Side-chain requirements for a minibinder against ribosomal protein S4

A binder for this site had to cover exposed hydrophobic side chains while accommodating the arginines, lysines and glutamates around them. The site lay on a mostly helical surface of 30S ribosomal protein S4 from a Micrarchaeota archaeon, and a 63-residue minibinder approached it chiefly through its second and third helices. All structures and binding effects described here were model predictions, and experiments might show otherwise.

Target sequence: MGDPGRLRKQYETPRRVWDKSRIVEERRLLVDYGLKNMRELWMAKTVLRKIRREARMLLAREGKGAAVRREGLMKRVERFFLGKVSSFDDLLNLDVKNVLDRRLESVVFRKGLARSMLESRQAIVHGHVLVGGRKCTSPSMLVSFSDEGSVERV

Starting binder: MTKEEKEAIFKKEFKEFSPDEQTFFRQLVAIVADPDDELEVFLEFLAEYDAYQARQKRRERRQ

Here is the predicted structure of the unmutated complex.
Amino acid sequence: MGDPGRLRKQYETPRRVWDKSRIVEERRLLVDYGLKNMRELWMAKTVLRKIRREARMLLAREGKGAAVRREGLMKRVERFFLGKVSSFDDLLNLDVKNVLDRRLESVVFRKGLARSMLESRQAIVHGHVLVGGRKCTSPSMLVSFSDEGSVERV
Amino acid sequence: MTKEEKEAIFKKEFKEFSPDEQTFFRQLVAIVADPDDELEVFLEFLAEYDAYQARQKRRERRQ
């Protein structure tokens, strides 16, 4: 069972080695982002997958209707995940970390309002976090870049 | 199936998610879908979630 080399990319790696590498990476993401379980990671990956699918479909379409929809999708993705997008094609470059970075749990931690991801989650769940002056108890809530400044701990 | 029937199914199924998951799911649809497509995107998500759950149960049984 040899793995003959490919010039630039993985090729013919054993499935078990590939599966273990994926599992290790996924566990690292769970730890780094304070995710409760694999379902939360799946949710973030689902956002990514649906955005990429929609972007591909809209790139293939012509006409004024498609152009309006491309602009709308681009603005929504800019608002939540990328900040500034120079072209619609950039939506295809989204990574799961772009989504995970925008979870309220992540924002509270990065703003220094909690000393760990666990403390961040507890503060949110117990109702000590406000977004735009309103209490939010959802660690998975996605925070737009414009709303990030309004995130506070009470 | 009528729009009303689809909405009733959605409301019933949506209650099975935790409040945190409900918040995330509403945002996912708001980000991905154009306004006219929201119900269909919700229903698609439910089917994908059911498939995900089925895969996780098979994995757990093999471990």
């Amino acid at each position: 069972m040899g793995d003959p080399g490919r010039l630039r990319k993985q090729y013919e790696t054993p499935r078990r080695v590939w599966d273990k590498s994926r599992i290790v990476e996924e566990r690292r993401l769970l730890v780094d982002y304070g995710l409760k379980n694999m379902r939360e990671l799946w949710m973030a990956k689902t956002v990514l997958r649906k955005i990429r699918r929609e972007a591909r479909m809209l790139l293939a379409r012509e006409g004024k209707g498609a152009a309006v929809r491309r602009e709308g999708l681009m603005k929504r993705v800019e608002r939540f995940f990328l900040g500034k997008v120079s072209s619609f094609d950039d939506l295809l470059n989204l990574d799961v970390k772009n989504v995970l970075d925008r979870r309220l749990e992540s924002v509270v931690f990065r703003k220094g309002l909690a000393r760990s991801m666990l403390e961040s989650r507890q503060a949110i769940v117990h109702g000590h976090v406000l977004v735009g002056g309103r209490k939010c108890t959802s660690p998975s809530m996605l925070v737009s870049f414009s709303d990030e400044g309004s995130v506070e701990r009470v | 199936m009528t729009k009303e029937e689809k909405e009733a199914i959605f409301k019933k199924e949506f209650k099975e998610f935790s409040p945190d998951e409900q918040t995330f799911f509403r945002q996912l649809v708001a980000i991905v879908a154009d306004p006219d497509d929201e119900l269909e995107v919700f229903l698609e998500f439910l089917a994908e979630y059911d498939a995900y759950q089925a895969r996780q149960k098979r994995r757990e049984r093999r471990q």

Each variant was compared with the template, the best design up to that point.

The first variant combined Y49→H and Q53→E in helix 3. Y49 had hydrogen-bonded to target R39 and packed against R39 and W42, while Q53 only grazed R39. The pair was predicted to be neutral. The pose shifted, H49 kept the packing without the hydrogen bond, and E53 made no lasting contact. New interactions, including binder F17 against target R39, may have compensated.

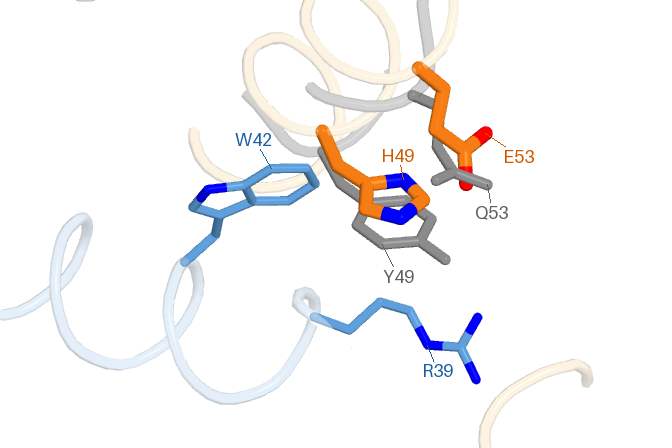
Y49→H and Q53→E near target R39 and W42, with the old binder overlaid on the new pose, old side chains gray, new ones orange and target residues blue. These views use one predicted model apiece and draw its polar contacts as dashes; the text follows the consensus of the predictions, so the two can differ.

E48→D shortened a helix 3 side chain that lay against target W42 and formed salt bridges with R49 and K50. The predicted effect was neutral. Aspartate retained only the K50 bridge, suggesting that charge mattered more here than reach.

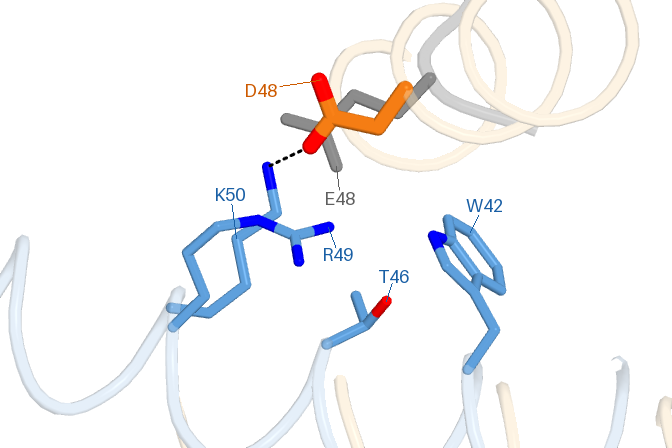
E48→D with target W42, T46, R49 and K50.

Y49→Q replaced the ring that contacted target R39 and W42 with an amide. Predicted binding was essentially unchanged. Q49 touched only W42, but the pose shifted and binder F17 settled against target R39 and M43, perhaps offsetting the loss.

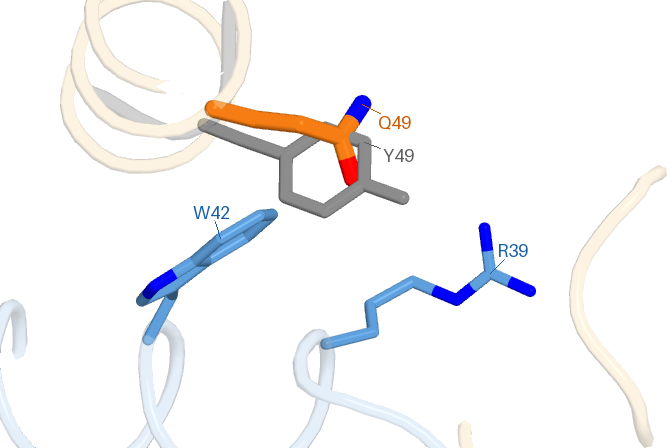
Y49→Q near target R39 and W42, with the old binder overlaid on the new pose.

In helix 3, E44→G removed a carboxylate paired with target K50 and R53. This was predicted to weaken binding. Glycine made no stable contact, and the cost probably reflected the missing salt bridges, along with glycine's poor helix propensity.

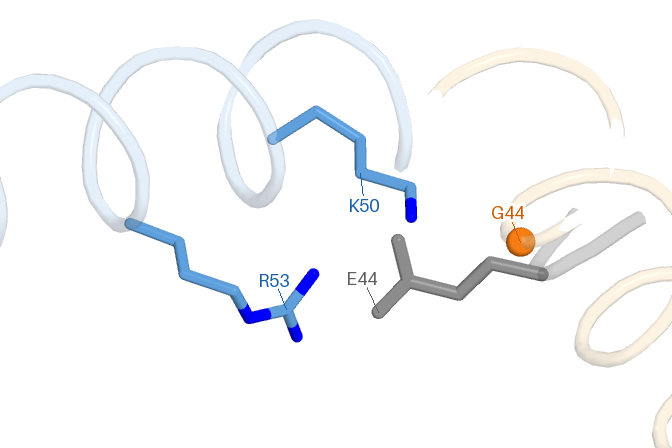
E44→G with target K50 and R53.

T23→I was then combined with Y49→A. In helix 2, T23 had hydrogen-bonded to target S138 and packed against S138 and M141, while Y49 lay on R39 and W42. Together they were predicted to be neutral. The isoleucine merely brushed S138 and the alanine kept only W42. The pose again shifted, bringing binder F17 onto target R39 and M43.

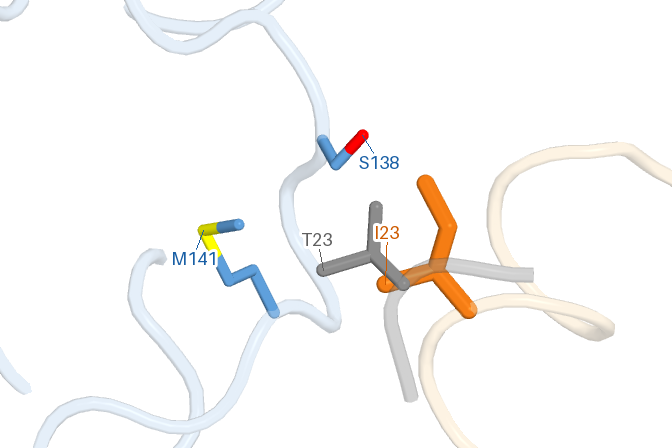
T23→I with target S138 and M141.

P19→Y enlarged a helix 2 residue that had scarcely reached target S138. The prediction was again neutral. Tyrosine only skimmed target T137 and S138, apparently too peripheral to bury much surface.

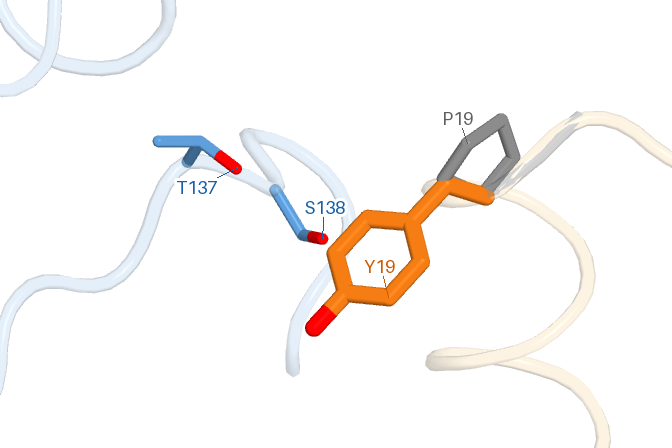
P19→Y with target T137 and S138.

L28→K introduced a charge where helix 2 packed against target V47. It was predicted to leave binding about the same. The lysine packed against target T46 and V47 and hydrogen-bonded to T46, so its aliphatic stem seemed to stand in partly for leucine.

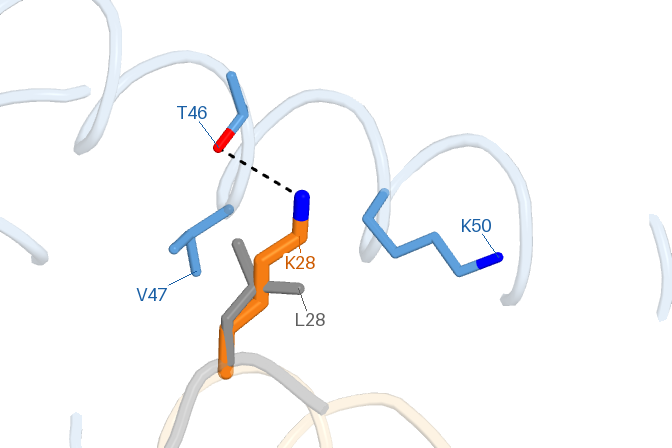
L28→K with target T46, V47 and K50.

F24→V trimmed a helix 2 residue resting on target M43, V47, S140 and L142. This too was predicted to be neutral. Valine retained S140 and L142, while binder F17 gained contact with target R39 and M43, possibly making up for the ring. The starting design remained the template.

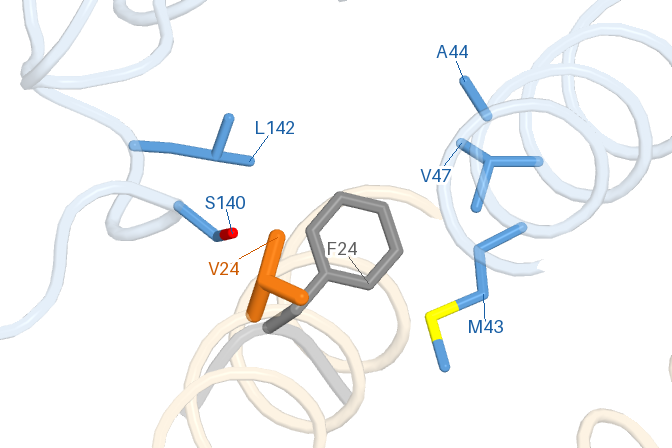
F24→V with target M43, A44, V47, S140 and L142.

The next variant paired F17→I, at a loop position without stable target contact, with T23→I, at the threonine touching target S138 and M141. It was predicted to strengthen binding and became the template. Binder I23 packed against target M141, a suitable hydrophobic partner, whereas I17 stayed clear of the target. Binder E21 gained packing on target R39, and binder D34 lost both an unfavorable approach to target E54 and a salt bridge with R76. Neither substitution was tested alone, so the credit could not be assigned.

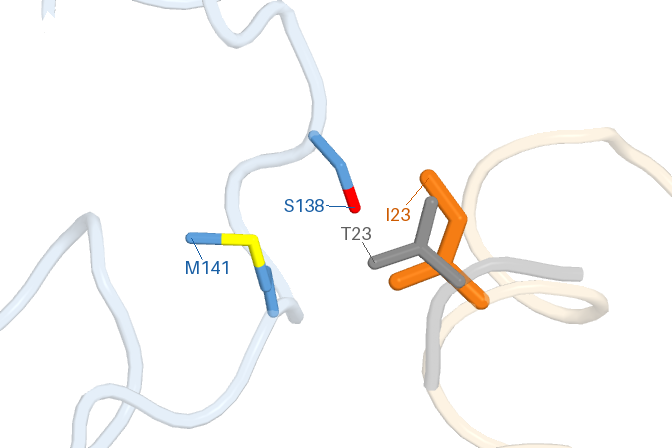
T23→I with target S138 and M141.

I23→T, reversing the substitution beside target M141, was combined with R58→L at a helix 3 position lacking stable target contact. The pair was predicted to be strongly deleterious. T23 still touched M141 but did not recover its hydrogen bond to S138, and L58 made no lasting contact. Binder D34 again approached target E54 and R76. Either substitution could have been responsible.

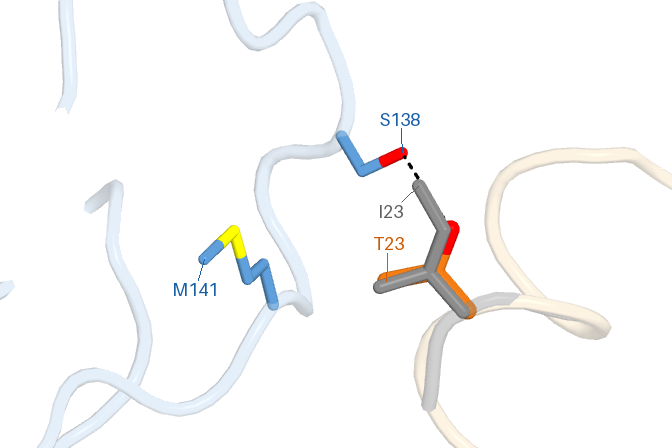
I23→T with target S138 and M141.

R58→Y changed that noncontacting arginine alone. Binding was predicted to weaken. Tyrosine also failed to engage the target, so direct contacts did not explain the result. Arginine may have helped stabilize the binder's own helix.

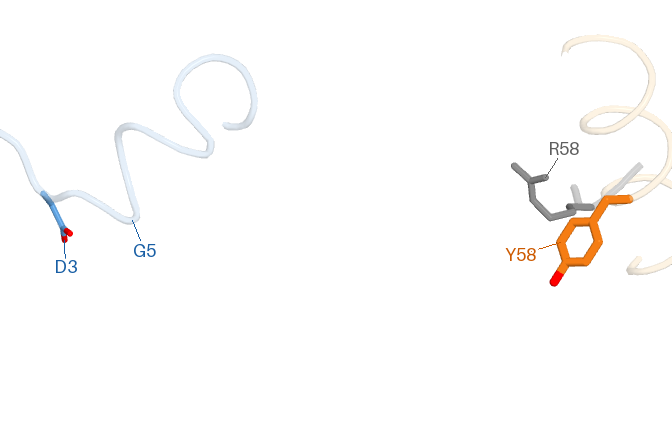
R58→Y with target D3 and G5.

L28→K was repeated on this template, where the leucine packed against target T46, V47 and K50. This time it was predicted to be deleterious. Lysine again hydrogen-bonded to T46 and packed on T46 and V47, but its contact with K50 vanished, as did the salt bridge from binder E48 to K50. A positive charge may have been harder to accept where the position lay closer to that target lysine.

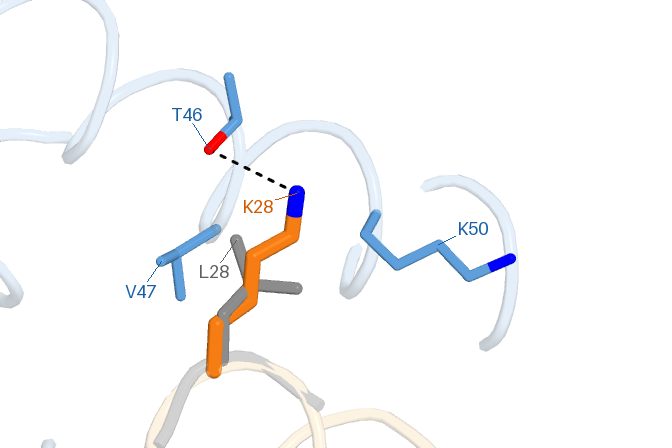
L28→K with target T46, V47 and K50.

D20→N and I31→D altered opposite ends of helix 2. D20 had hydrogen-bonded to the side chain and backbone of target S140, despite sitting near E40. I31 had packed against target F80 and F81, with its backbone hydrogen-bonded to R76. The combination was predicted to weaken binding greatly, and no reliable bound arrangement emerged. Placing a carboxylate against aromatic rings was a plausible cause, although D20→N could also have contributed.

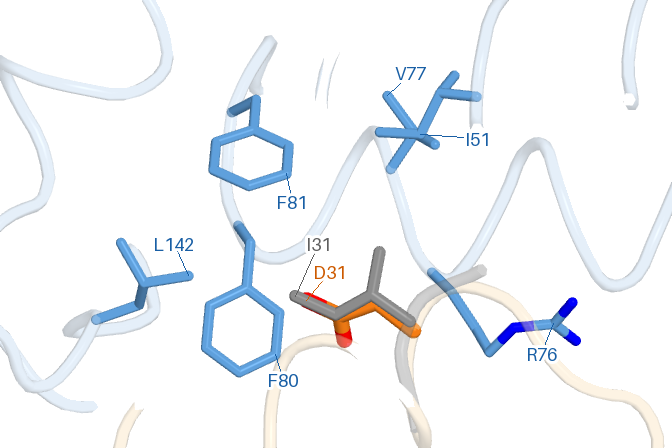
I31→D near target R76, F80 and F81, with the variant overlaid on the template's pose.

E48→D was next paired with Y52→E in helix 3. E48 had contacted target W42 and K50, while Y52 packed against R39 and W42 and hydrogen-bonded to the R39 backbone. A large weakening was predicted. D48 preserved its contacts, but E52 kept only W42. Since E48→D had been neutral on the earlier template, the lost tyrosine was the likelier cause.

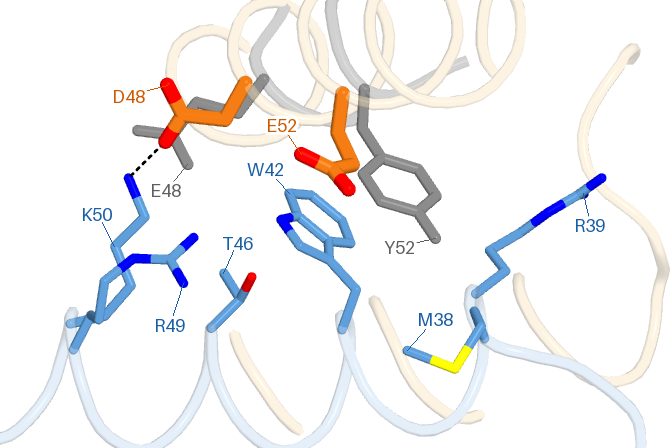
E48→D and Y52→E with target M38, R39, W42, T46, R49 and K50.

Another variant combined E44→D, at the residue bridging target K50 and R53, with Y52→N, at the ring lying on R39 and W42. It was also predicted to be strongly deleterious. Aspartate maintained both salt bridges, while asparagine touched only W42. This again implicated the tyrosine's packing and hydrogen bond, without isolating them.

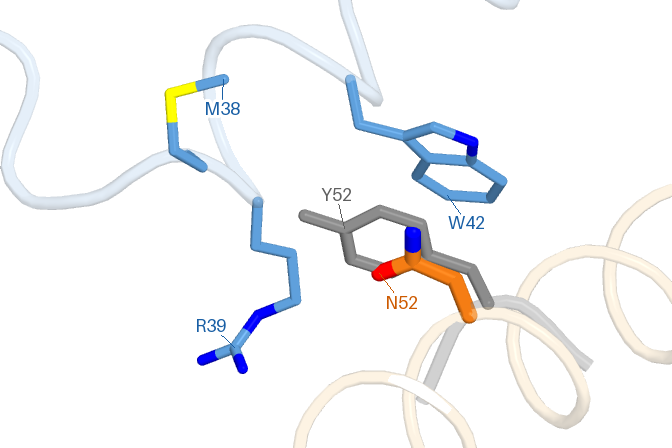
Y52→N with target M38, R39 and W42.

R55→M replaced a helix 3 residue in marginal contact with target W42. The predicted effect was neutral. Methionine formed no persistent contact, consistent with a position at the fringe of the site.

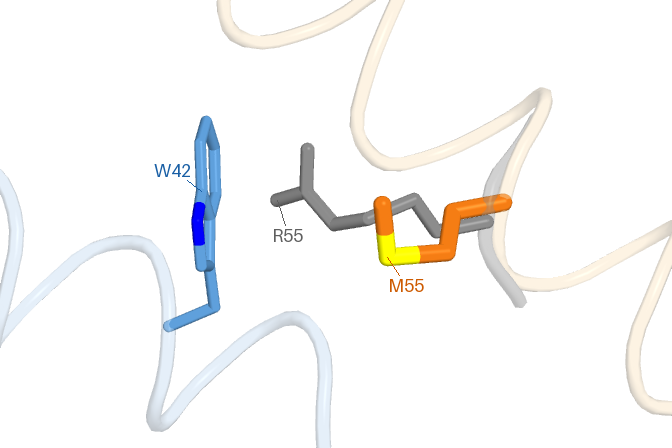
R55→M with target W42.

V41→M lengthened a helix 3 side chain that had made no stable target contact. It was predicted to be beneficial and was carried forward in the template. Methionine reached target V47 and K50, probably burying hydrophobic surface beyond the reach of valine. Binder E21 also gained a hydrogen bond to target N37, while binder F24 exchanged contact with target V47 for E40.

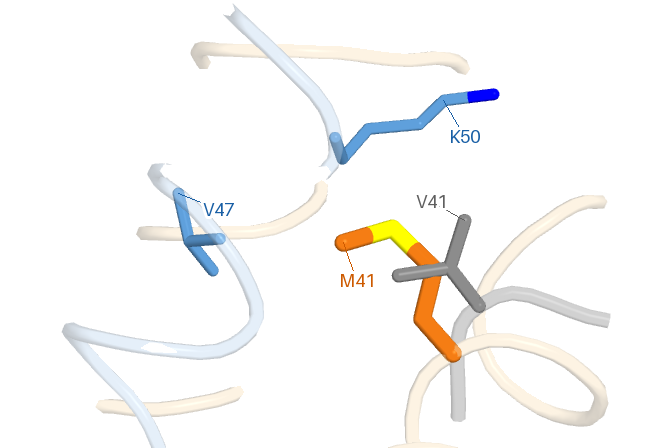
V41→M near target V47 and K50, with the old binder overlaid on the new pose.

Y49→A was then tested alone, removing a ring that now packed against target M38, R39 and W42. It was predicted to weaken binding sharply. Alanine kept only W42, and binder I23 and E44 also lost contacts. Earlier substitutions here had been tolerated while the binder still had F17, which moved onto target R39 each time. Its absence may have left tyrosine without a substitute, although the templates differed in other ways too.

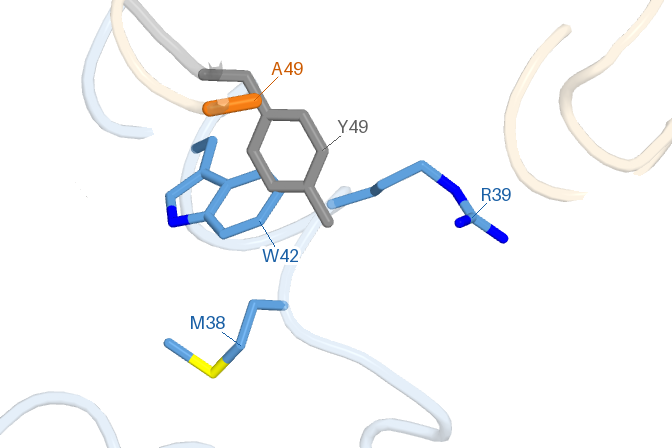
Y49→A with target M38, R39 and W42.

The best design therefore carried F17→I, T23→I and V41→M. It was predicted to bind far more strongly than the starting design, with a confidently modelled interface.

Final binder: MTKEEKEAIFKKEFKEISPDEQIFFRQLVAIVADPDDELEMFLEFLAEYDAYQARQKRRERRQ

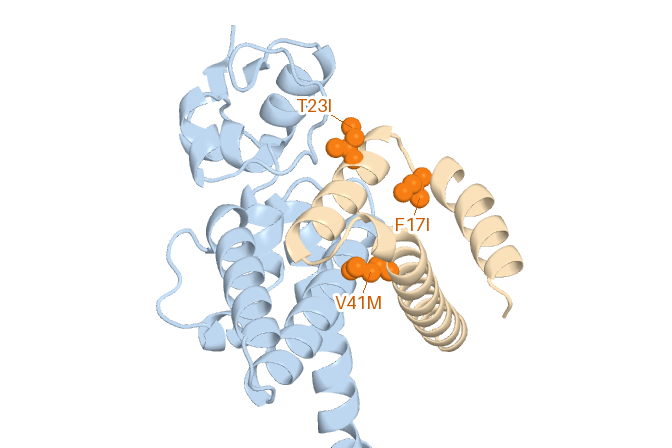
The final complex, with the target pale blue, the binder pale orange and the side chains that differ from the start as orange spheres.

Overall, the predictions favored broad hydrophobic coverage bordered by acidic side chains. In binder helix 3, they favored tyrosines at 49 and 52 over target M38, R39 and W42, a long nonpolar residue at 41 against target V47 and K50, and a carboxylate at 44 facing the target's basic patch of R49, K50 and R53. Binder position 48 tolerated either acid on the starting template. In helix 2, the favored design placed leucine 28 on target V47, isoleucine 31 on F80 and F81, isoleucine 23 on M141 and aspartate 20 at S140, although the evidence for the last three came only from paired substitutions.

The predictions argued against glycine at binder position 44, lysine at 28, alanine at 49 and replacement of R58, and less certainly against charge at 31 or smaller polar residues at 52. Substitutions at peripheral positions 19 and 55 offered little, and tolerance on one template did not guarantee tolerance on the next.